Interviewer: An aspartate sits on a helix of our target, a negative charge beside a largely hydrophobic patch. The protein is a HicB family antitoxin of a type II toxin-antitoxin system from Lactobacillaceae, and the binder is a nanobody.

The target sequence is: MKYLYYALFTENEQGQYEVEFPDFSPHVATFGNNMSDALKMARDALSGYLLVLEDPDDSLPPTTPPGKITIPQNSLLIPIEVDTTLAREREENILVKKR

The starting nanobody is: QVQLVESGGGLVQAGGSLRLSCAASGFTSPLSEDAWFRRAPGKEREFVAAIRWYDDNTYYTDSVKGRFTISRDHAKNTVSLQMNSLRPEDTAVYYCARTDAFGAIPRAEYYDYWGQGTRVTVSA

Co-folded model of the target and the binder:
Amino acid sequence: MKYLYYALFTENEQGQYEVEFPDFSPHVATFGNNMSDALKMARDALSGYLLVLEDPDDSLPPTTPPGKITIPQNSLLIPIEVDTTLAREREENILVKKR
Amino acid sequence: QVQLVESGGGLVQAGGSLRLSCAASGFTSPLSEDAWFRRAPGKEREFVAAIRWYDDNTYYTDSVKGRFTISRDHAKNTVSLQMNSLRPEDTAVYYCARTDAFGAIPRAEYYDYWGQGTRVTVSA
Repeated sequence: MKYLYYALFTENEQGQYEVEFPDFSPHVATFGNNMSDALKMARDALSGYLLVLEDPDDSLPPTTPPGKITIPQNSLLIPIEVDTTLAREREENILVKKR
Repeated sequence: QVQLVESGGGLVQAGGSLRLSCAASGFTSPLSEDAWFRRAPGKEREFVAAIRWYDDNTYYTDSVKGRFTISRDHAKNTVSLQMNSLRPEDTAVYYCARTDAFGAIPRAEYYDYWGQGTRVTVSA
């Protein structure tokens, strides 16, 4: 199933990007050492969190529209899309050793 | 109630290795994460590495990538940090920490539980 939530990316003094999801605050947060890494970590954190929930559709908050999210001055608002069907298949393929 | 106890610190020459261990007691959940932070003299605590309980996925600060490895033993509820190719700038007190937030932010205030710390000294 496909989900999209908006993440706030904030660069810290070490040049890392701290990532948080306003719709899940403070339960989903991560970071990356550069922007490319942070995008990967954001998708991984969001998909992992959704996979841990047994029935995510019954307990998930609706996606807050981007125009209603308060963006701190040093932050970027970035849409993060994940597909839990694909994320679950990757975990099963690793366990089954399909190659 | 969660209690964290670090061990394995000590004095080592540059280029050497140490393995830190963090013994935890109390509950974990699939949403829990454990991390190592360090504090060098005159500096604030900085994030080193984290591992999430759900899938053992790991995160590292750039200065330790390729040299440090965080790992977990689920049966013993322990977290370890294997530190290779140690440098004098790795000299610090190392702390084990746990949060119930998913995907750790590299900010100490997001961690709810802390160990007492173990000292690592790397000599030239």

Numbering is sequential along each chain, with no antibody scheme. How do the two meet?

Designer: All structures and effects on binding here are inferred by computation, not measured. That aspartate, target D44, pairs with binder R52 in CDR2. CDR1 rests on target Y49 and V52, CDR3 runs along the strand containing target A29 to F31, and the framework reaches target Q16, F31 and N33. Each step edits the baseline, the best nanobody so far.

Interviewer: What happens with L31->N, F102->T and G103->Y?

Designer: That variant scores below the start, which remains the baseline. Originally, binder L31 touches target Y49 and V52, while binder F102 lies against target A45, G48 and Y49. The variant has no reliable pose. Polar replacements probably suit this hydrophobic patch poorly, and tyrosine may crowd the glycine's space.

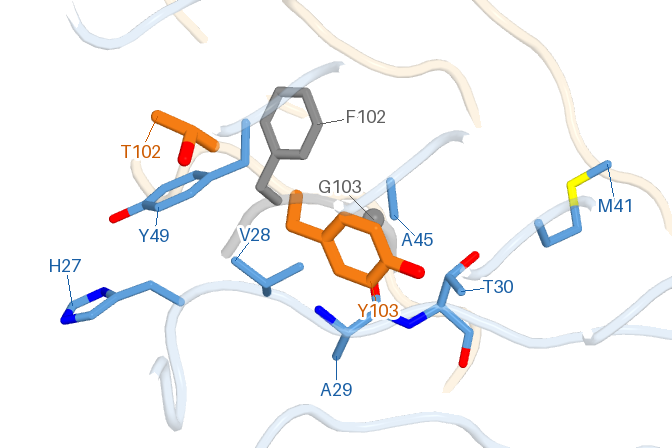
F102->T and G103->Y on the earlier pose near target A29 and Y49, with old side chains gray, new ones orange and target residues blue. Only one of the repeated predictions is pictured each time, with dashes for its possible hydrogen bonds; the text follows the consensus of the predictions, so the two can differ.

Interviewer: And N57->R with I105->T?

Designer: The pair comes out far ahead in the prediction and becomes the baseline. In CDR2, asparagine's hydrogen bond to target D44 gives way to a salt bridge, with arginine's long chain lying along target M41 and D44. In CDR3, threonine touches target A29 just as isoleucine does. Binder Y54 gains a hydrogen bond to target E91 but leaves target L51, and binder Y110 settles against target P26 and A29. The new charge pair is a plausible cause, though neither edit is tested alone.

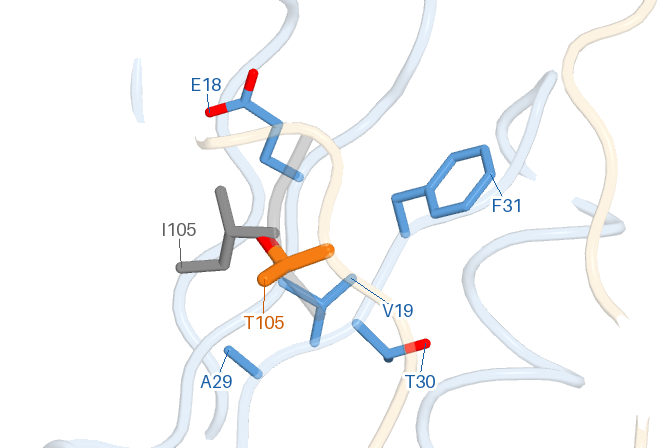
I105->T beside target A29, T30 and F31.

Interviewer: How do A104->F, P106->L and Y110->F fare in CDR3?

Designer: Their predicted effect is negative. Without its hydroxyl, binder residue 110 loses a hydrogen bond to target E20, and it also leaves target P26. Leucine keeps proline's contact with target F31 but not with target E18, and binder residue 104 loses its backbone bond to target F31. Any of these losses could contribute.

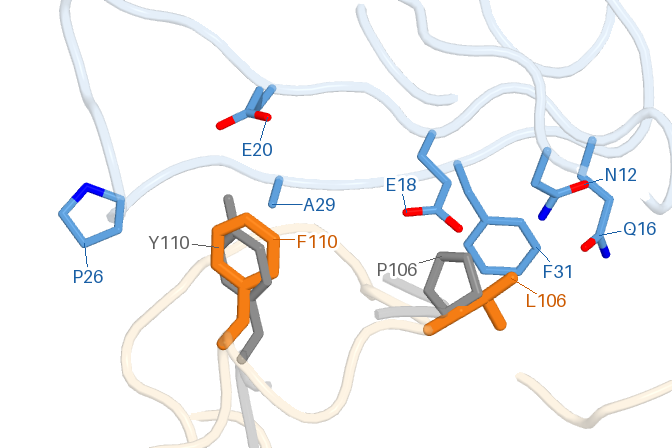
Y110->F and P106->L near target E18, E20 and F31.

Interviewer: What about Y54->V with F102->L?

Designer: They are predicted to diminish binding sharply. In the baseline, binder Y54 spans target V52 and E91, and binder F102 covers the helix around target G48. The variant cannot be placed with confidence. Both replacements are hydrophobic, so I infer that size and shape matter too: a helical glycine leaves room for a broad ring.

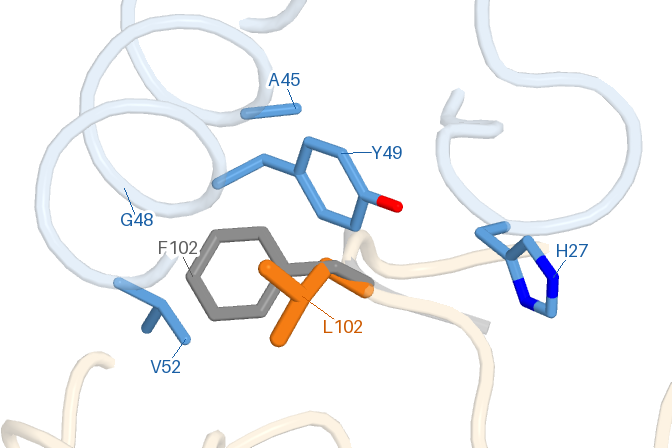
F102->L facing target A45, G48 and Y49.

Interviewer: Next come R57->N, A104->K and P106->N.

Designer: These score far below the baseline. They remove the arginine paired with target D44 and the proline resting on target E18 and F31, and put a long, charged side chain where CDR3 bonds to the target strand. No dependable pose emerges, so the new contacts are unknown.

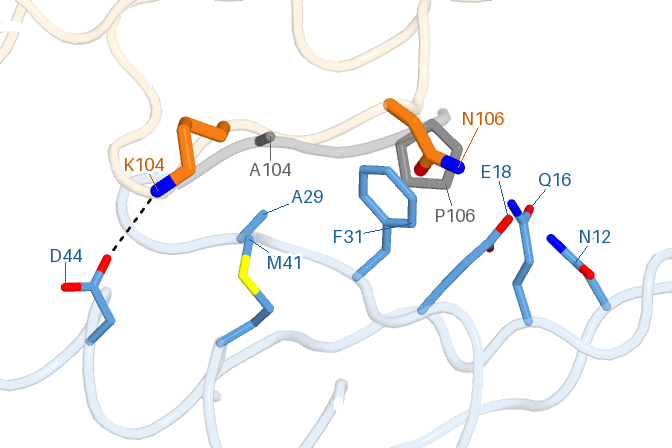
P106->N and A104->K near target E18, F31 and M41.

Interviewer: What do Y54->W, D55->L and R107->D do?

Designer: They are predicted to destabilize the complex greatly. Binder D55 has no stable contact to lose, but binder R107 forms salt bridges with target E18 and E20, which would probably repel an aspartate. Tryptophan also lacks the tyrosine hydroxyl available to target E91. Both ideas are inferences, since the variant's placement is uncertain.

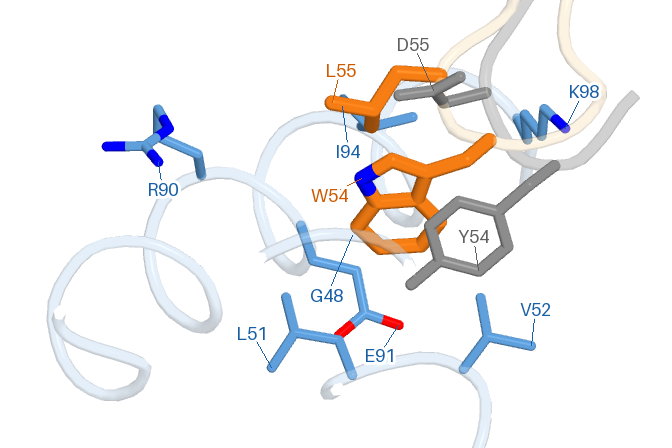
Y54->W and D55->L on the earlier pose, near target V52 and E91.

Interviewer: And D55->F, A101->Y and P106->N?

Designer: That set comes out far behind in the prediction. Phenylalanine finds new contacts on target L51, E91 and L95, and tyrosine leans on target P26. However, asparagine gives up proline's hold on target E18 and F31, the pose shifts, and framework F47 leaves target F31. Added hydrophobic contact apparently need not help when the existing interface is disturbed.

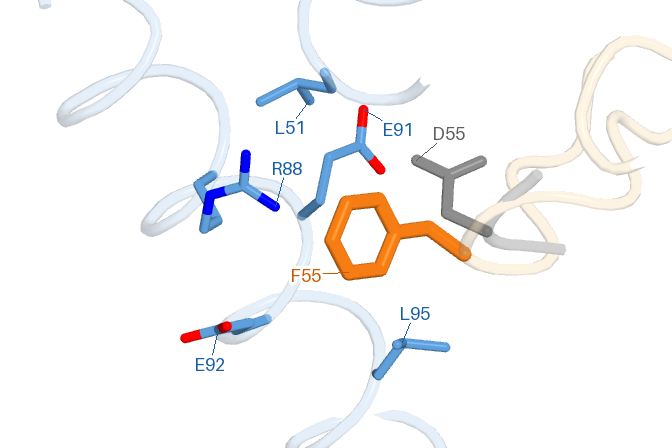
D55->F near target L51, E91 and L95, with the old binder overlaid on the new pose.

Interviewer: How about L31->I, E33->A and A104->G?

Designer: The predicted effect is positive, and all three are carried forward. Isoleucine keeps leucine's contacts with target Y49 and V52, while binder residue 33 has no lasting contact either way. Glycine retains the backbone bond to target T30 but loses the one to target F31. The contacts don't explain the gain, although removing a negative charge might help against this acidic site.

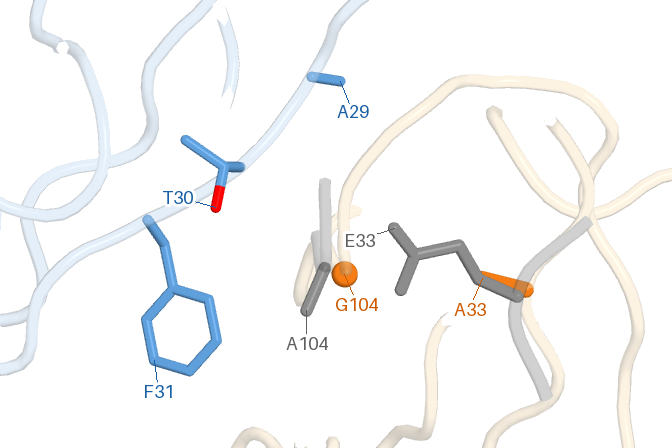
A104->G and E33->A, with target A29, T30 and F31.

Interviewer: What follows from R57->P and R107->H?

Designer: A large negative predicted effect. These arginines engage separate acidic spots, binder R57 at target D44 and binder R107 at target E18 and E20. Proline is uncharged and restricts the backbone, while histidine is shorter and mostly neutral. Neither is likely to replace those salt bridges, though there is no trustworthy pose to inspect.

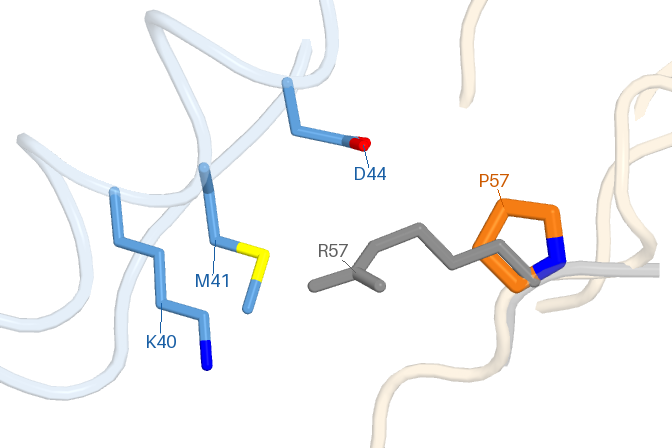
R57->P on the earlier pose, beside target M41 and D44.

Interviewer: Then G104->F with T105->I?

Designer: This variant scores below the baseline. Phenylalanine reaches target M41 and regains the backbone bond to target F31, and isoleucine stays on target A29. Elsewhere, binder Y59 gains contacts, but binder R57 fits less closely against target D44 and binder Y60 loses its backbone bond to target N33. Bulk here may trade local contact for fit elsewhere.

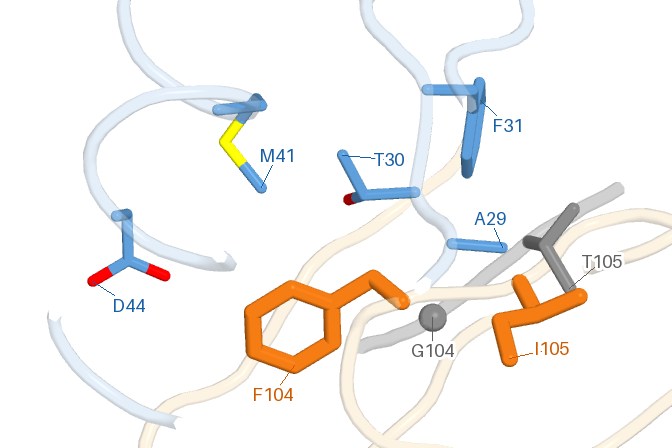
G104->F and T105->I near target A29, F31 and M41.

Interviewer: Where do I31->L, D55->Y and P106->S land?

Designer: Far behind in the prediction. Locally, they look reasonable: leucine keeps target Y49 and V52, tyrosine meets target E91, and serine hydrogen-bonds to target E18 while touching target F31. Yet binder Y54 loses target E91, and binder R107 loses its salt bridge to target E18. The newcomers may be competing for their neighbours' partners.

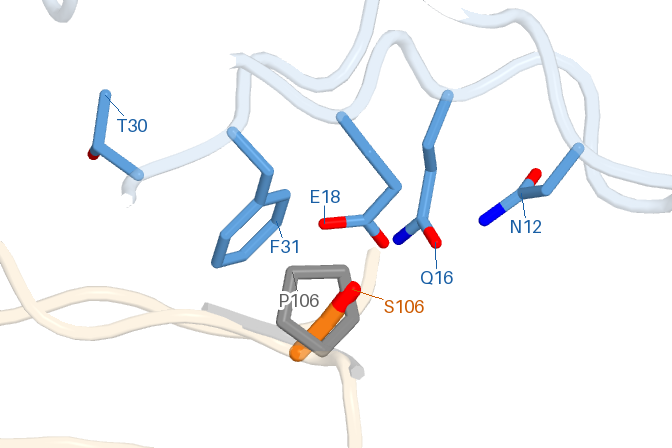
P106->S beside target E18 and F31.

Interviewer: What about W53->S, E109->D and D112->H?

Designer: Together they are predicted to boost binding, and this becomes the baseline. None of these positions, one in CDR2 and two in CDR3, steadily touches the target before or after, and binder R107 even loses its salt bridge to target E18. The contacts offer no explanation, so an effect through loop shape or overall charge is only a guess.

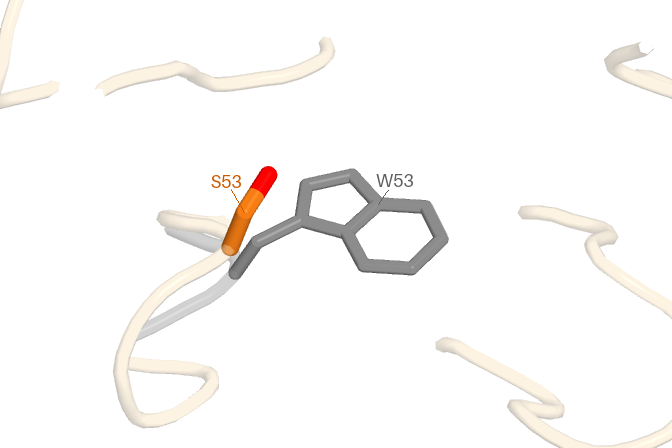
W53->S, with no target residue near enough to draw.

Interviewer: And Y54->R with Y59->R?

Designer: They are predicted to destabilize the complex severely. In the baseline, these CDR2 tyrosines rest on target V52 and F31, respectively, while the variant has no convincing pose. Although the site is acidic, those particular partners are hydrophobic and probably suit rings better than charges.

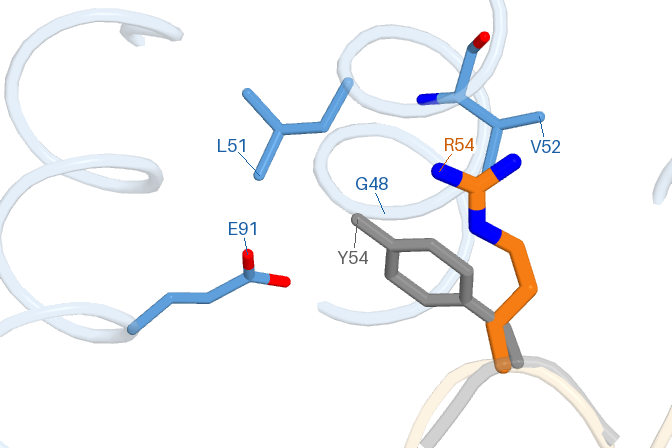
Y54->R on the earlier pose, near target V52 and E91.

Interviewer: How does the step with I31->L, R52->Y and T105->Y go?

Designer: It scores far below the baseline. Tyrosine cannot reproduce binder R52's salt bridge to target D44, and another tyrosine may be too large for threonine's place against target A29. Leucine fits the target helix in earlier designs, making it a weaker suspect, but this variant's geometry is unresolved.

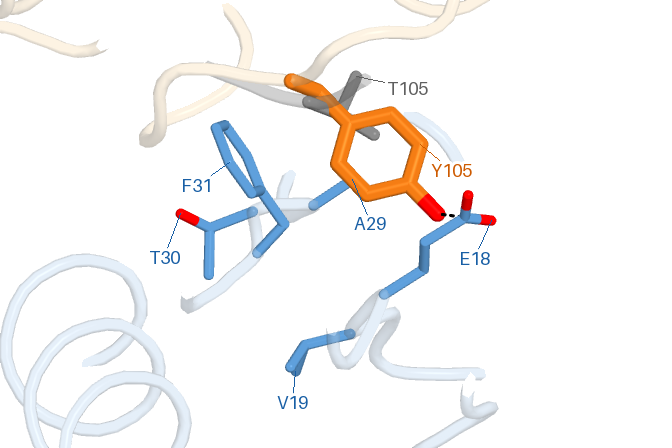
T105->Y near target E18, A29 and F31.

Interviewer: Take I31->Q, R52->A and Y54->N.

Designer: These are predicted to diminish binding greatly. Glutamine only grazes target V52, asparagine only brushes target G48, and alanine loses the salt bridge to target D44. Framework hydrogen bonds to target Q16 and N33 go too. Hydrophobic cover and charge pairing disappear together, so their costs cannot be separated.

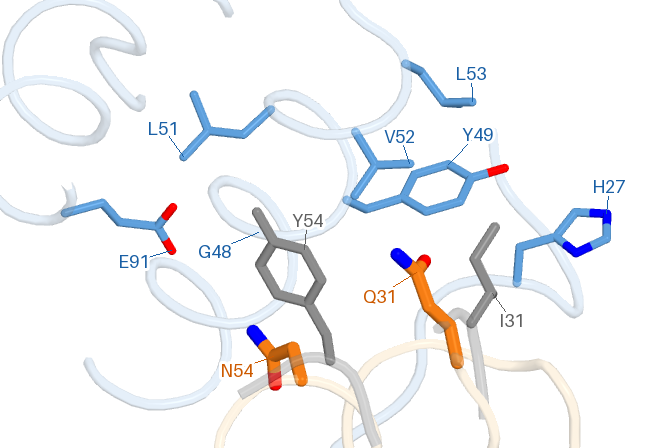
Y54->N and I31->Q near target G48, Y49 and V52.

Interviewer: What of R57->N, D100->S and A101->Y?

Designer: The predicted effect is strongly negative. Asparagine offers target D44 a hydrogen bond in place of the salt bridge and no longer reaches target M41. Serine loses aspartate's faint touch on target H27, tyrosine adds contact with target P26, and binder I31 leaves target Y49. This fits a preference for arginine at binder position 57 without isolating it.

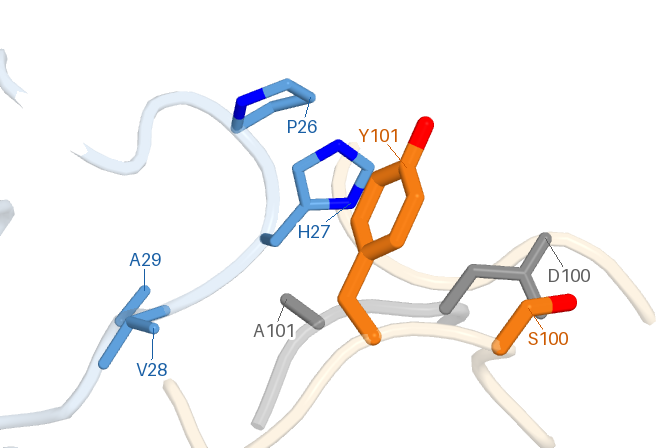
A101->Y and D100->S beside target P26 and H27.

Interviewer: And Y54->N with G103->A?

Designer: The pair comes out far behind in the prediction. Asparagine loses tyrosine's contact with target V52, and alanine, much like glycine, only skims the target strand. The pose shifts and binder I31 loses target Y49. The missing ring could be responsible, as could a loop that needs glycine's flexibility.

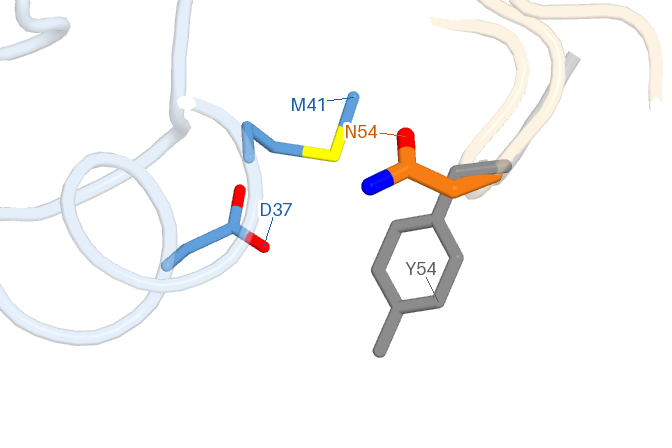
Y54->N with target D37 and M41, the old binder overlaid on the new pose.

Interviewer: How do F102->V, T105->F and Y110->R fare?

Designer: They score far below the baseline, and their pose is uncertain. Valine is probably too short to cover target A45, G48, Y49 and V52 as binder F102 does. The new phenylalanine may crowd target A29. Arginine could in principle pair with target E20, but may not match tyrosine's fit on target P26 and A29.

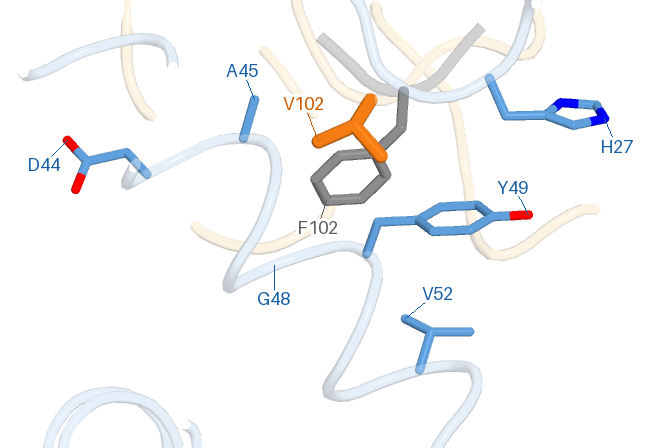
F102->V facing target G48, Y49 and V52.

Interviewer: Which design is best overall?

Designer: The one carrying N57->R and I105->T, then L31->I, E33->A and A104->G, then W53->S, E109->D and D112->H. It comes out far ahead of the start in the prediction, with a confidently modelled interface.

Its sequence is: QVQLVESGGGLVQAGGSLRLSCAASGFTSPISADAWFRRAPGKEREFVAAIRSYDDRTYYTDSVKGRFTISRDHAKNTVSLQMNSLRPEDTAVYYCARTDAFGGTPRADYYHYWGQGTRVTVSA

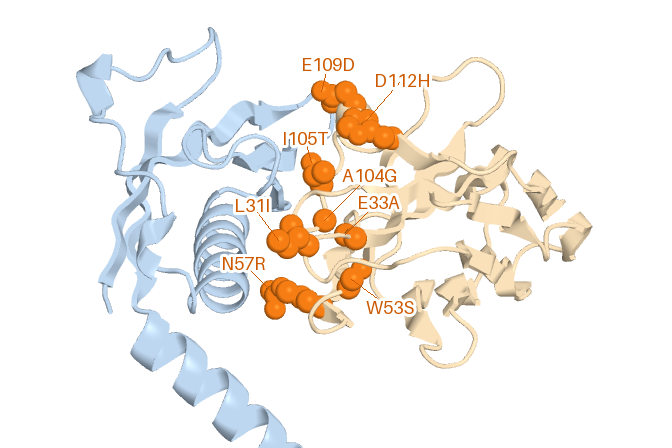
The whole final complex, with the target pale blue, the binder pale orange and side chains that differ from the start as orange spheres.

Interviewer: So what does this target want from a binder?

Designer: Since the edits come in groups, preferences at single positions are inferences. The predictions favor arginines at binder positions 52 and 57 for target D44, and at binder position 107 for target E18 and E20. They favor hydrophobic cover of the helix around target Y49 and V52, from an aliphatic residue at binder position 31 and the rings of binder Y54 and F102.

Along the target strand, they favor compact residues, binder G103, G104, T105 and P106, with CDR3 making backbone hydrogen bonds and binder Y110 bonding to target E20. Binder F47 and Y59 cover target F31, while the neighbouring framework holds target Q16 and N33.

They disfavor sets of edits that shrink the interface rings or swap them for charges, remove the paired arginines, replace the proline, or add bulk along the strand, even when new contacts appear.